Interviewer: A tryptophan sits in a loop of our target, a gamma-glutamylcyclotransferase AIG2-like domain-containing protein from Gammaproteobacteria.

The target sequence is: MKTYLFVYGTLRRSLSHHNRLTVAAEFISLATMQGKLYLPATYPGAIDSDDNDDRVAGEVYRIINESCLLESLDDYEACSPRYQTPHEYCRVQRPVQLLDGAMLTAWVYLYNWPVTNLPIVPSGDFLHCIQQ

The starting binder, a nanobody, is: QVQLVESGGGLVQAGGSLRLSCAASRYTFGYYYTAWFRRAPGKEREFVAAILSNLDSTYYADSVKGRFTISRDHAKNTVSLQMNSLRPEDTAVYYCAIKAARGGRVEDEDYEYWGQGTRVTVSA

Predicted starting complex, target first:
């Protein structure tokens, strides 16, 4: 069974942590997830949204070695079992829409702490946010 | 630019108490740890305690649990370290530091901004 990963932050291509994916996952497409994007710090965090107009821009990868990659990323996102709860991020599965309109279910790291006092990224696209 | 200013260091006898304070100028956005580290003579800098912004979750090195308390004064935007039952081995320069919340909280290389330090001397 093929498994997919959706990334919207520091793991995206051209960003500093993308190398965590390069040998363990294959780029498939740009994609969007229904959600809102916030800035907990200099990195982003996405949450779910019930509004179809709320989109988070990102990239979908096909995972080559699921257990190896997800263990590594859980440690990077500080949501592996060795970190105290509540974790800042949680790994969940969500539908994402590819550029061609196709839908995939992908793993995604959603933000798990309150966002009420965090800045929103109105475009939903972290790359556009960091170019200002 | 974040500026950190420590205060409250000094000389104290073993068994005594001191309260350190750290004021931050501009790091009020988002989730971040404010932490205390210390460097004893001839030793590497080591983690003492940390507090998470907004949620006020606290973390302590084993060597100070039960004796030290880290806290935040939200009105003054300061973080304090109450040090009770002080021992000669607590003698060190104490540094305040800040990092964004992602990642580890105990490794000094993960902290982005540092104060100049305040000296604590505990006499026998």
């Amino acid at each position: 069974m093929k498994t997919y990963l959706f990334v919207y932050g520091t793991l995206r291509r051209s960003l500093s942590h993308h190398n965590r994916l390069t040998v363990a996952a294959e780029f498939i497409s740009l994609a969007t997830m229904q959600g809102k994007l916030y800035l907990p710090a200099t990195y982003p965090g996405a949450i779910d949204s019930d509004d179809n107009d709320d989109r988070v821009a990102g990239e979908v990868y096909r995972i080559i070695n699921e257990s190896c990659l997800l263990e590594s990323l859980d440690d990077y996102e500080a949501c592996s079992p060795r970190y105290q709860t509540p974790h800042e991020y949680c790994r969940v599965q969500r539908p994402v829409q590819l550029l061609d309109g196709a839908m995939l279910t992908a793993w995604v790291y959603l933000y798990n702490w309150p966002v009420t006092n965090l800045p929103i990224v109105p475009s939903g696209d972290f790359l556009h946010c960091i170019q200002q | 630019q974040v500026q950190l200013v420590e205060s409250g260091g000094g000389l104290v006898q073993a068994g005594g108490s001191l309260r350190l304070s750290c004021a931050a100028s501009r790091y009020t956005f988002g989730y971040y740890y404010t932490a205390w580290f210390r460097r004893a003579p001839g030793k590497e800098r080591e983690f003492v305690a940390a507090i998470l912004s907004n949620l006020d979750s606290t973390y302590y090195a084993d060597s100070v649990k039960g004796r030290f308390t880290i806290s935040r004064d939200h009105a003054k935007n300061t973080v304090s370290l109450q040090m009770n039952s002080l021992r000669p081995e607590d003698t060190a320069v104490y540094y305040c530091a800040i990092k964004a919340a992602r990642g580890g909280r105990v490794e000094d290389e993960d902290y982005e901004y540092w104060g100049q330090g305040t000296r604590v001397t505990v006499s026998a």

Numbering is sequential along each chain, not by an antibody scheme. How does the nanobody meet that tryptophan?

Designer: The structures are computed, so every binding effect is a prediction, not a measurement. Target Trp113 meets all three binding loops: Tyr31 in CDR1, Leu52 and Leu55 in CDR2, and Ala101 in CDR3. Binder Arg102 forms a salt bridge with target Glu77, lies against target Tyr43, Tyr76 and Tyr89, and hydrogen-bonds to target Thr10, Tyr76 and Tyr89.

Interviewer: What does p.Phe29Ile/p.Gly30Arg/p.Leu55Gly/p.Arg102Ser do?

Designer: This mutant is a far poorer predicted binder, so the start remains our baseline. No reliable binding geometry emerges. Serine lacks the reach and charge for the Glu77 salt bridge, glycine removes a side chain from Trp113, and isoleucine replaces a ring resting on target Leu39, Ala41 and Pro119. Any of the edits could contribute.

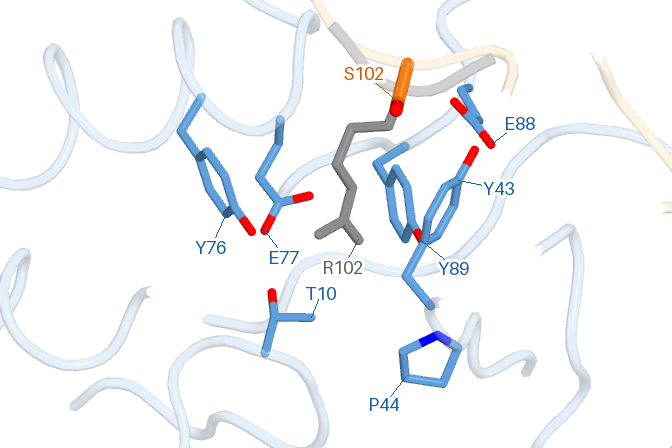
The p.Arg102Ser edit is overlaid on the baseline pose near target Tyr43, Tyr76 and Glu77, with the old side chain gray, the new one orange and target residues blue. These views use one predicted model apiece and draw its polar contacts as dashes; the text goes by what most predictions agree on, which may be fewer bonds.

Interviewer: And p.Phe29Tyr/p.Leu55Gly/p.Tyr59Thr/p.Arg105Tyr?

Designer: That combination is predicted to strengthen binding and becomes the baseline. Binder Tyr29 keeps only target Pro119 among the phenylalanine's partners. Position 55 lets go of Trp113, position 59 in CDR2 leaves target Gln84, and position 105 in CDR3 has no stable partner before or after. Binder Arg102 also loses its hydrogen bond to target Tyr89. These contacts do not explain the gain.

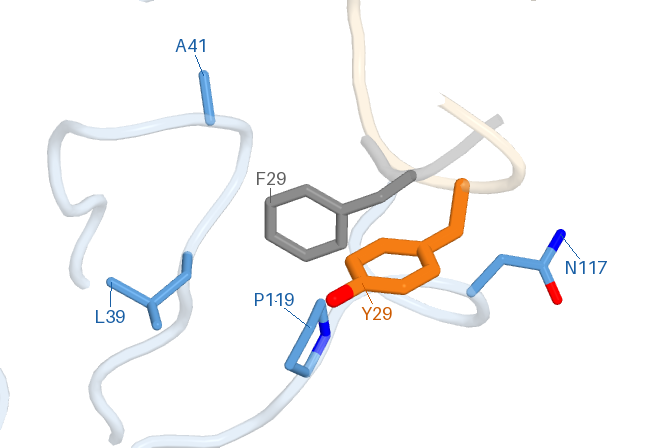
The p.Phe29Tyr edit is shown with target Leu39, Ala41 and Pro119.

Interviewer: What about p.Tyr29Phe/p.Leu52Phe?

Designer: It is expected to be a much weaker binder, and its placement is uncertain. The starting design accommodates Phe29, so suspicion falls on position 52, where a rigid ring may fit against target Trp113 less easily than leucine.

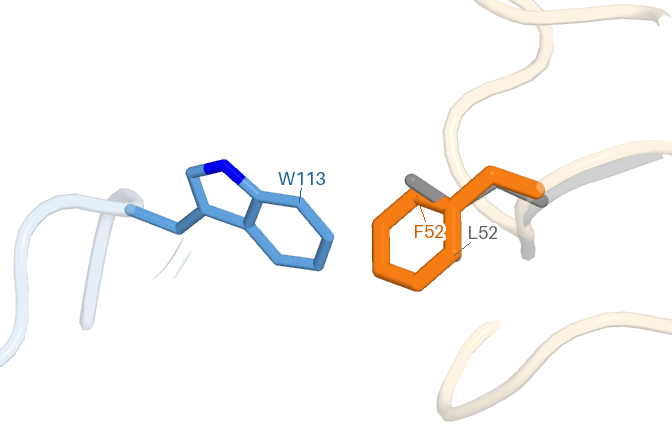
The p.Leu52Phe edit is overlaid on the baseline pose beside target Trp113.

Interviewer: How does p.Gly30Leu/p.Tyr31Phe/p.Ala101Gly/p.Arg102Glu fare?

Designer: It is predicted to destabilize the complex severely, leaving no dependable pose. Glutamate at 102 would bring a negative charge toward target Glu77. Binder Tyr31 also loses the hydroxyl that presumably bonds to the target's Pro114 backbone, and position 101 loses its methyl against Trp113. Their effects cannot be separated.

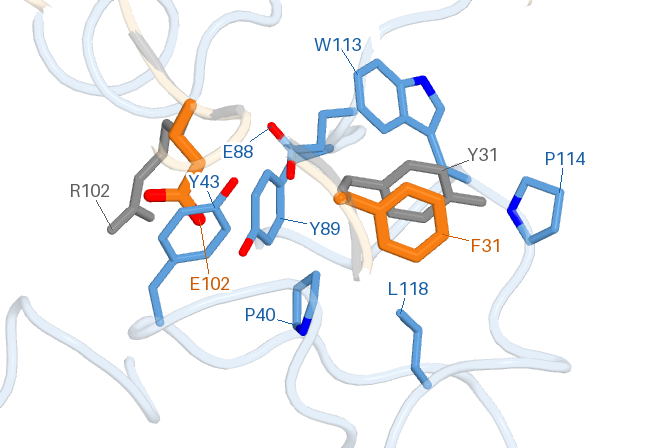
The p.Tyr31Phe/p.Arg102Glu edits are overlaid on the baseline pose near target Tyr43, Trp113 and Pro114.

Interviewer: And p.Ala101Ile alone?

Designer: That edit is predicted to weaken binding greatly. Alanine rests against target Trp113, whereas the isoleucine mutant cannot be placed with confidence. The likely reason is that the space fits a methyl group but not a larger, branched side chain.

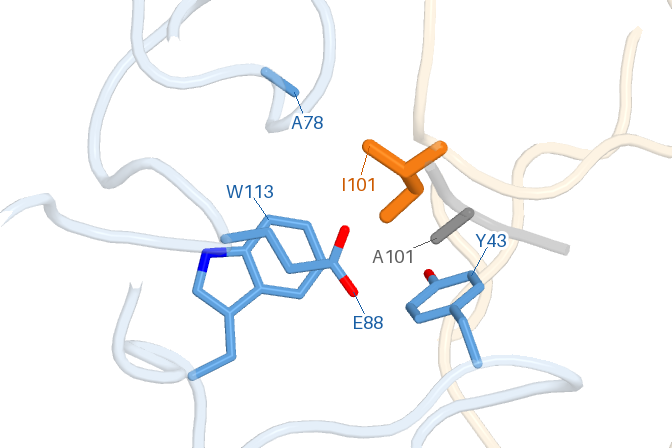
The p.Ala101Ile edit is shown among target Tyr43, Ala78, Glu88 and Trp113.

Interviewer: What happens with p.Tyr29Arg/p.Gly30Arg/p.Ala101Leu/p.Arg102Leu?

Designer: We get a much poorer predicted binder, with no trustworthy arrangement. Leucine adds bulk at 101 and removes the charge at 102, while the new arginines would face a nonpolar patch around target Leu118 and Pro119. Each is a plausible liability.

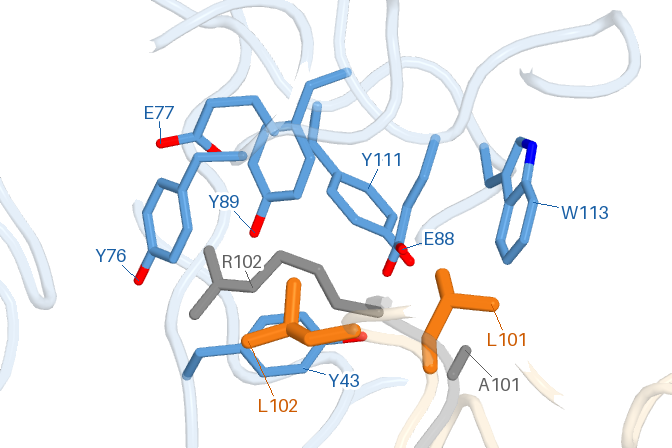
The p.Ala101Leu/p.Arg102Leu edits are overlaid on the baseline pose near target Tyr43, Glu77 and Trp113.

Interviewer: How about p.Gly30Pro?

Designer: It is predicted to stabilize the complex and joins the baseline. Glycine only grazes target Pro40 and Leu118, while proline settles against Leu118 and may also stiffen CDR1. Elsewhere, binder Tyr29 moves from target Pro119 to Ala41, binder Tyr33 meets Trp113, and binder Tyr105 meets target Tyr83. The gain comes even though binder Tyr31 loses its backbone hydrogen bond with target Pro40 and its contact with target Tyr111.

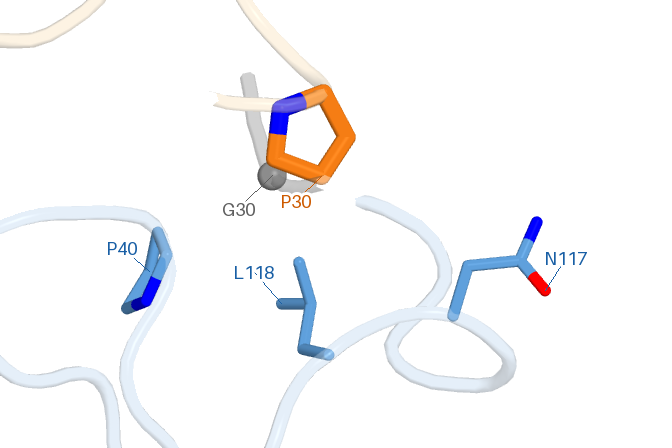
The p.Gly30Pro edit is shown beside target Pro40, Asn117 and Leu118.

Interviewer: What does p.Asn54Arg/p.Gly55Leu do?

Designer: This mutant is expected to be a stronger binder, and both edits carry forward. Neither old CDR2 residue holds a steady contact. Now Arg54 reaches out to hydrogen-bond with the target's Thr116 backbone, and the restored Leu55 covers target Trp113 and Pro114, whose rings suit a nonpolar partner. Either edit could supply the benefit. Meanwhile, binder Arg102 picks up a hydrogen bond to target Tyr76 and loses those to target Thr10 and Tyr43.

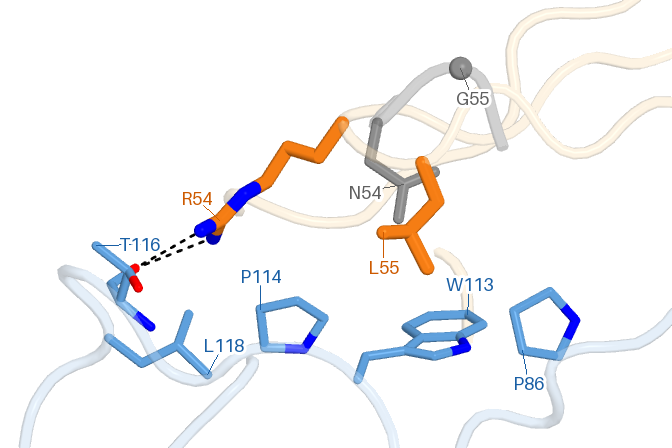
The p.Asn54Arg/p.Gly55Leu edits appear near target Trp113, Pro114 and Thr116, with the old binder overlaid on the new pose.

Interviewer: And p.Pro30Leu/p.Gly103Thr?

Designer: Binding is predicted to weaken sharply, and the pose is unresolved. Leucine gives up the proline ring against target Leu118. Binder Gly103 only brushes target Tyr83, but it may allow a CDR3 shape that threonine resists.

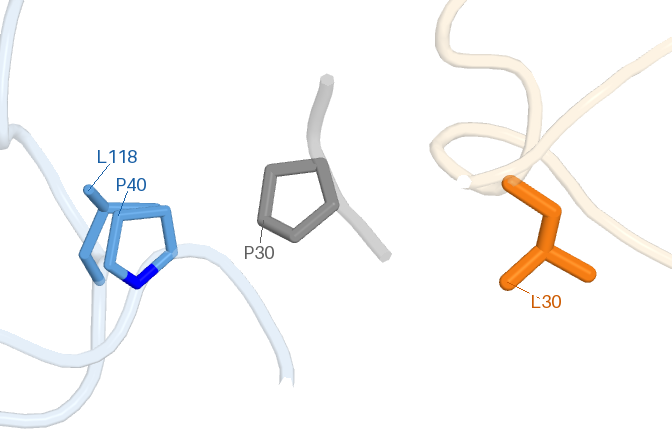
The p.Pro30Leu edit is overlaid on the baseline pose beside target Pro40 and Leu118.

Interviewer: What about p.Pro30Gly/p.Arg54Tyr/p.Ser57Thr/p.Glu112Trp?

Designer: It is a far poorer predicted binder. Position 30 again just skims target Leu118, and position 54 trades its Thr116 hydrogen bond for contact with target Asn117. Binder Tyr105 also loses a hydrogen bond that the baseline makes to the target's Gln84 backbone. Binder position 57 stays marginal and 112 has no stable partner. CDR1 recovers some earlier contacts, apparently too little compensation.

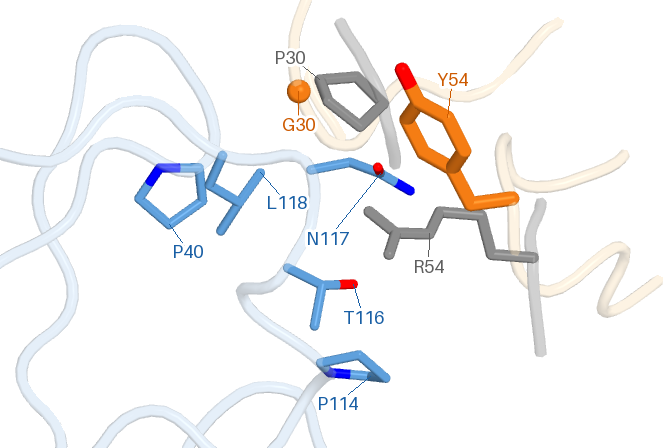
The p.Pro30Gly/p.Arg54Tyr edits are shown with target Thr116, Asn117 and Leu118.

Interviewer: How does p.Arg102Lys/p.Tyr105Lys turn out?

Designer: A much weaker binder is expected. Binder Lys102 keeps the Glu77 salt bridge and still lies against target Tyr43 and Tyr76, but loses the hydrogen bond to Tyr76. Binder Lys105 bonds to target Gln84 but gives up the packing against target Tyr83. Flat groups, arginine's guanidinium and tyrosine's ring, may suit this aromatic surface better, though neither edit is isolated.

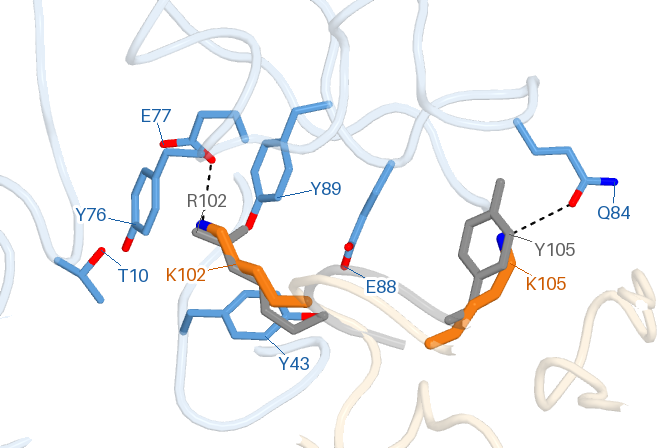
The p.Arg102Lys/p.Tyr105Lys edits are shown with target Tyr43, Tyr76, Glu77 and Gln84.

Interviewer: And p.Arg102Leu by itself?

Designer: It is predicted to destabilize the complex greatly, with no convincing docking geometry. Leucine can make neither the salt bridge to target Glu77 nor the hydrogen bond to target Tyr76. This single edit suggests that nonpolar bulk cannot stand in for the arginine.

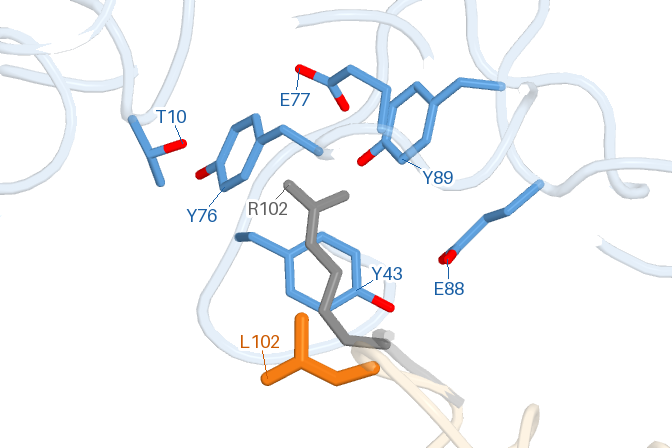
The p.Arg102Leu edit is overlaid on the baseline pose among target Tyr43, Tyr76 and Glu77.

Interviewer: What happens with p.Ala100Gly/p.Asp108Glu?

Designer: The mutant is a better predicted binder and becomes the baseline. Neither CDR3 position touches the target consistently, before or after, so direct contacts offer no explanation. Glycine might help the loop seat its neighbors at 101 and 102, but that is conjecture.

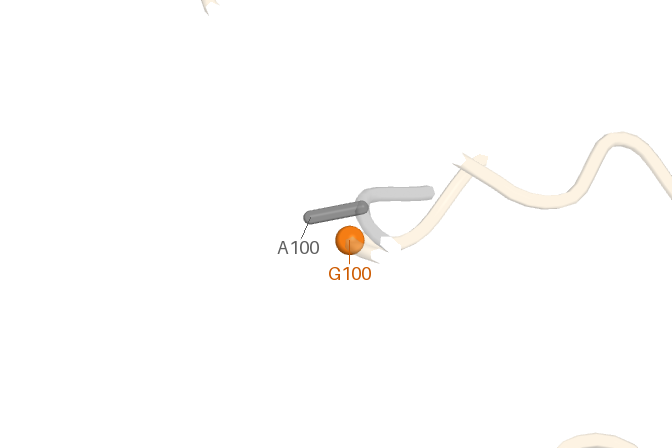
The p.Ala100Gly edit is shown with no target residue close enough to draw.

Interviewer: How about p.Leu55Thr/p.Gly104Asp?

Designer: Together they are predicted to weaken binding substantially, and no clear pose remains. Threonine offers less nonpolar surface to target Trp113 and Pro114. However, earlier baselines dock with glycine at 55, so aspartate may matter too, adding charge and restricting CDR3 beside target Tyr83.

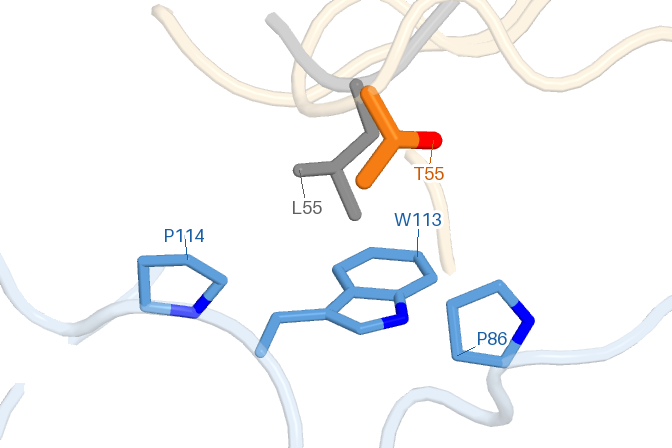
The p.Leu55Thr edit is overlaid on the baseline pose near target Pro86, Trp113 and Pro114.

Interviewer: And p.Tyr33Arg/p.Gly103Tyr?

Designer: This is expected to be a far weaker binder, without a reliable placement. In the baseline, binder Tyr33 lightly touches Trp113, and binder Gly103 skirts target Ala78 and Tyr83. Crowding at 103 would fit both the threonine and tyrosine mutants, although each carries another edit.

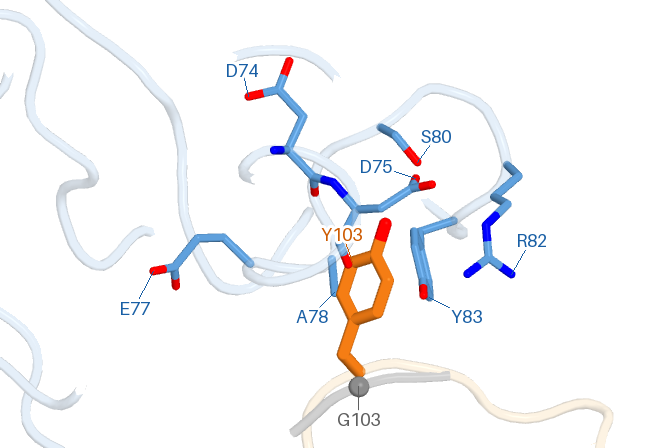
The p.Gly103Tyr edit is overlaid on the baseline pose near target Glu77, Ala78 and Tyr83.

Interviewer: What does p.Leu52Phe/p.Gly100Ser do?

Designer: It is predicted to destabilize the complex markedly. Again, phenylalanine in place of the leucine against target Trp113 accompanies an uncertain pose, which supports a size limit at 52. Serine at 100 could also disturb CDR3.

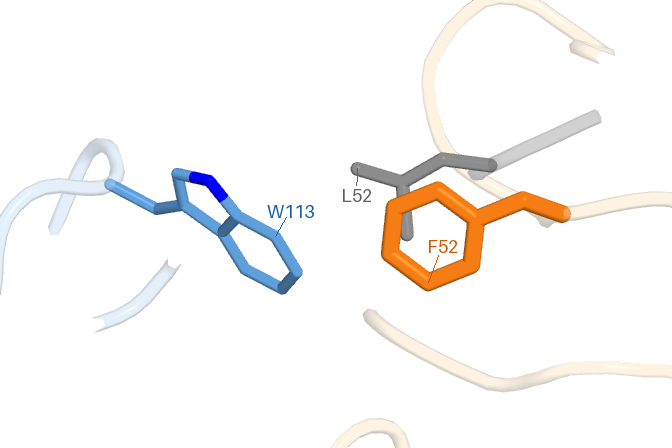
The p.Leu52Phe edit is shown beside target Trp113.

Interviewer: What about p.Arg102Phe/p.Gly104Tyr?

Designer: That makes a much poorer predicted binder. Binder Phe102 still lies against target Tyr43 and Tyr76, but lacks the Glu77 salt bridge and the hydrogen bonds to target Tyr76 and Tyr89. Binder Tyr104 adds packing with target Arg82 and Tyr83, while binder Arg54 loses its bond to target Thr116. Extra aromatic contact apparently cannot repay the polar losses.

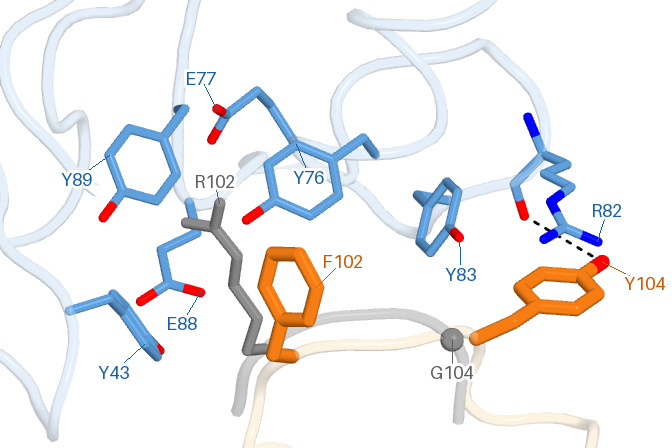
The p.Arg102Phe/p.Gly104Tyr edits are shown with target Tyr76, Glu77, Arg82 and Tyr83.

Interviewer: Which design comes out best overall?

Designer: The one carrying p.Phe29Tyr/p.Gly30Pro/p.Asn54Arg/p.Tyr59Thr/p.Ala100Gly/p.Arg105Tyr/p.Asp108Glu. It is a far better predicted binder than the start, with a confidently modeled interface.

Its sequence is: QVQLVESGGGLVQAGGSLRLSCAASRYTYPYYYTAWFRRAPGKEREFVAAILSRLDSTTYADSVKGRFTISRDHAKNTVSLQMNSLRPEDTAVYYCAIKGARGGYVEEEDYEYWGQGTRVTVSA

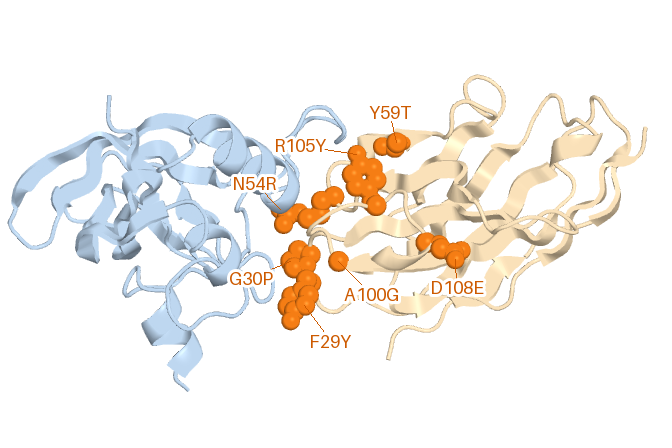
The whole final complex shows the target in pale blue and the binder in pale orange, with side chains that differ from the start as orange spheres.

Interviewer: So what does this target want from a binder?

Designer: The predictions favor arginine at 102, pairing with target Glu77 while packing and hydrogen-bonding among the target's tyrosines. Around target Trp113, they favor tyrosine at 31, leucines at 52 and 55, and a small alanine at 101. Proline at 30 suits target Leu118. With support only from combined edits, they also favor tyrosine at 29 against target Ala41 and Thr42, arginine at 54 reaching the target's Thr116 backbone, tyrosine at 105 against target Tyr83, and glycines at 100, 103 and 104.

The clearest things to avoid are a nonpolar replacement at 102 and branched bulk at 101. More tentatively, the predictions argue against an aromatic ring at 52 and added side chains at 103 and 104.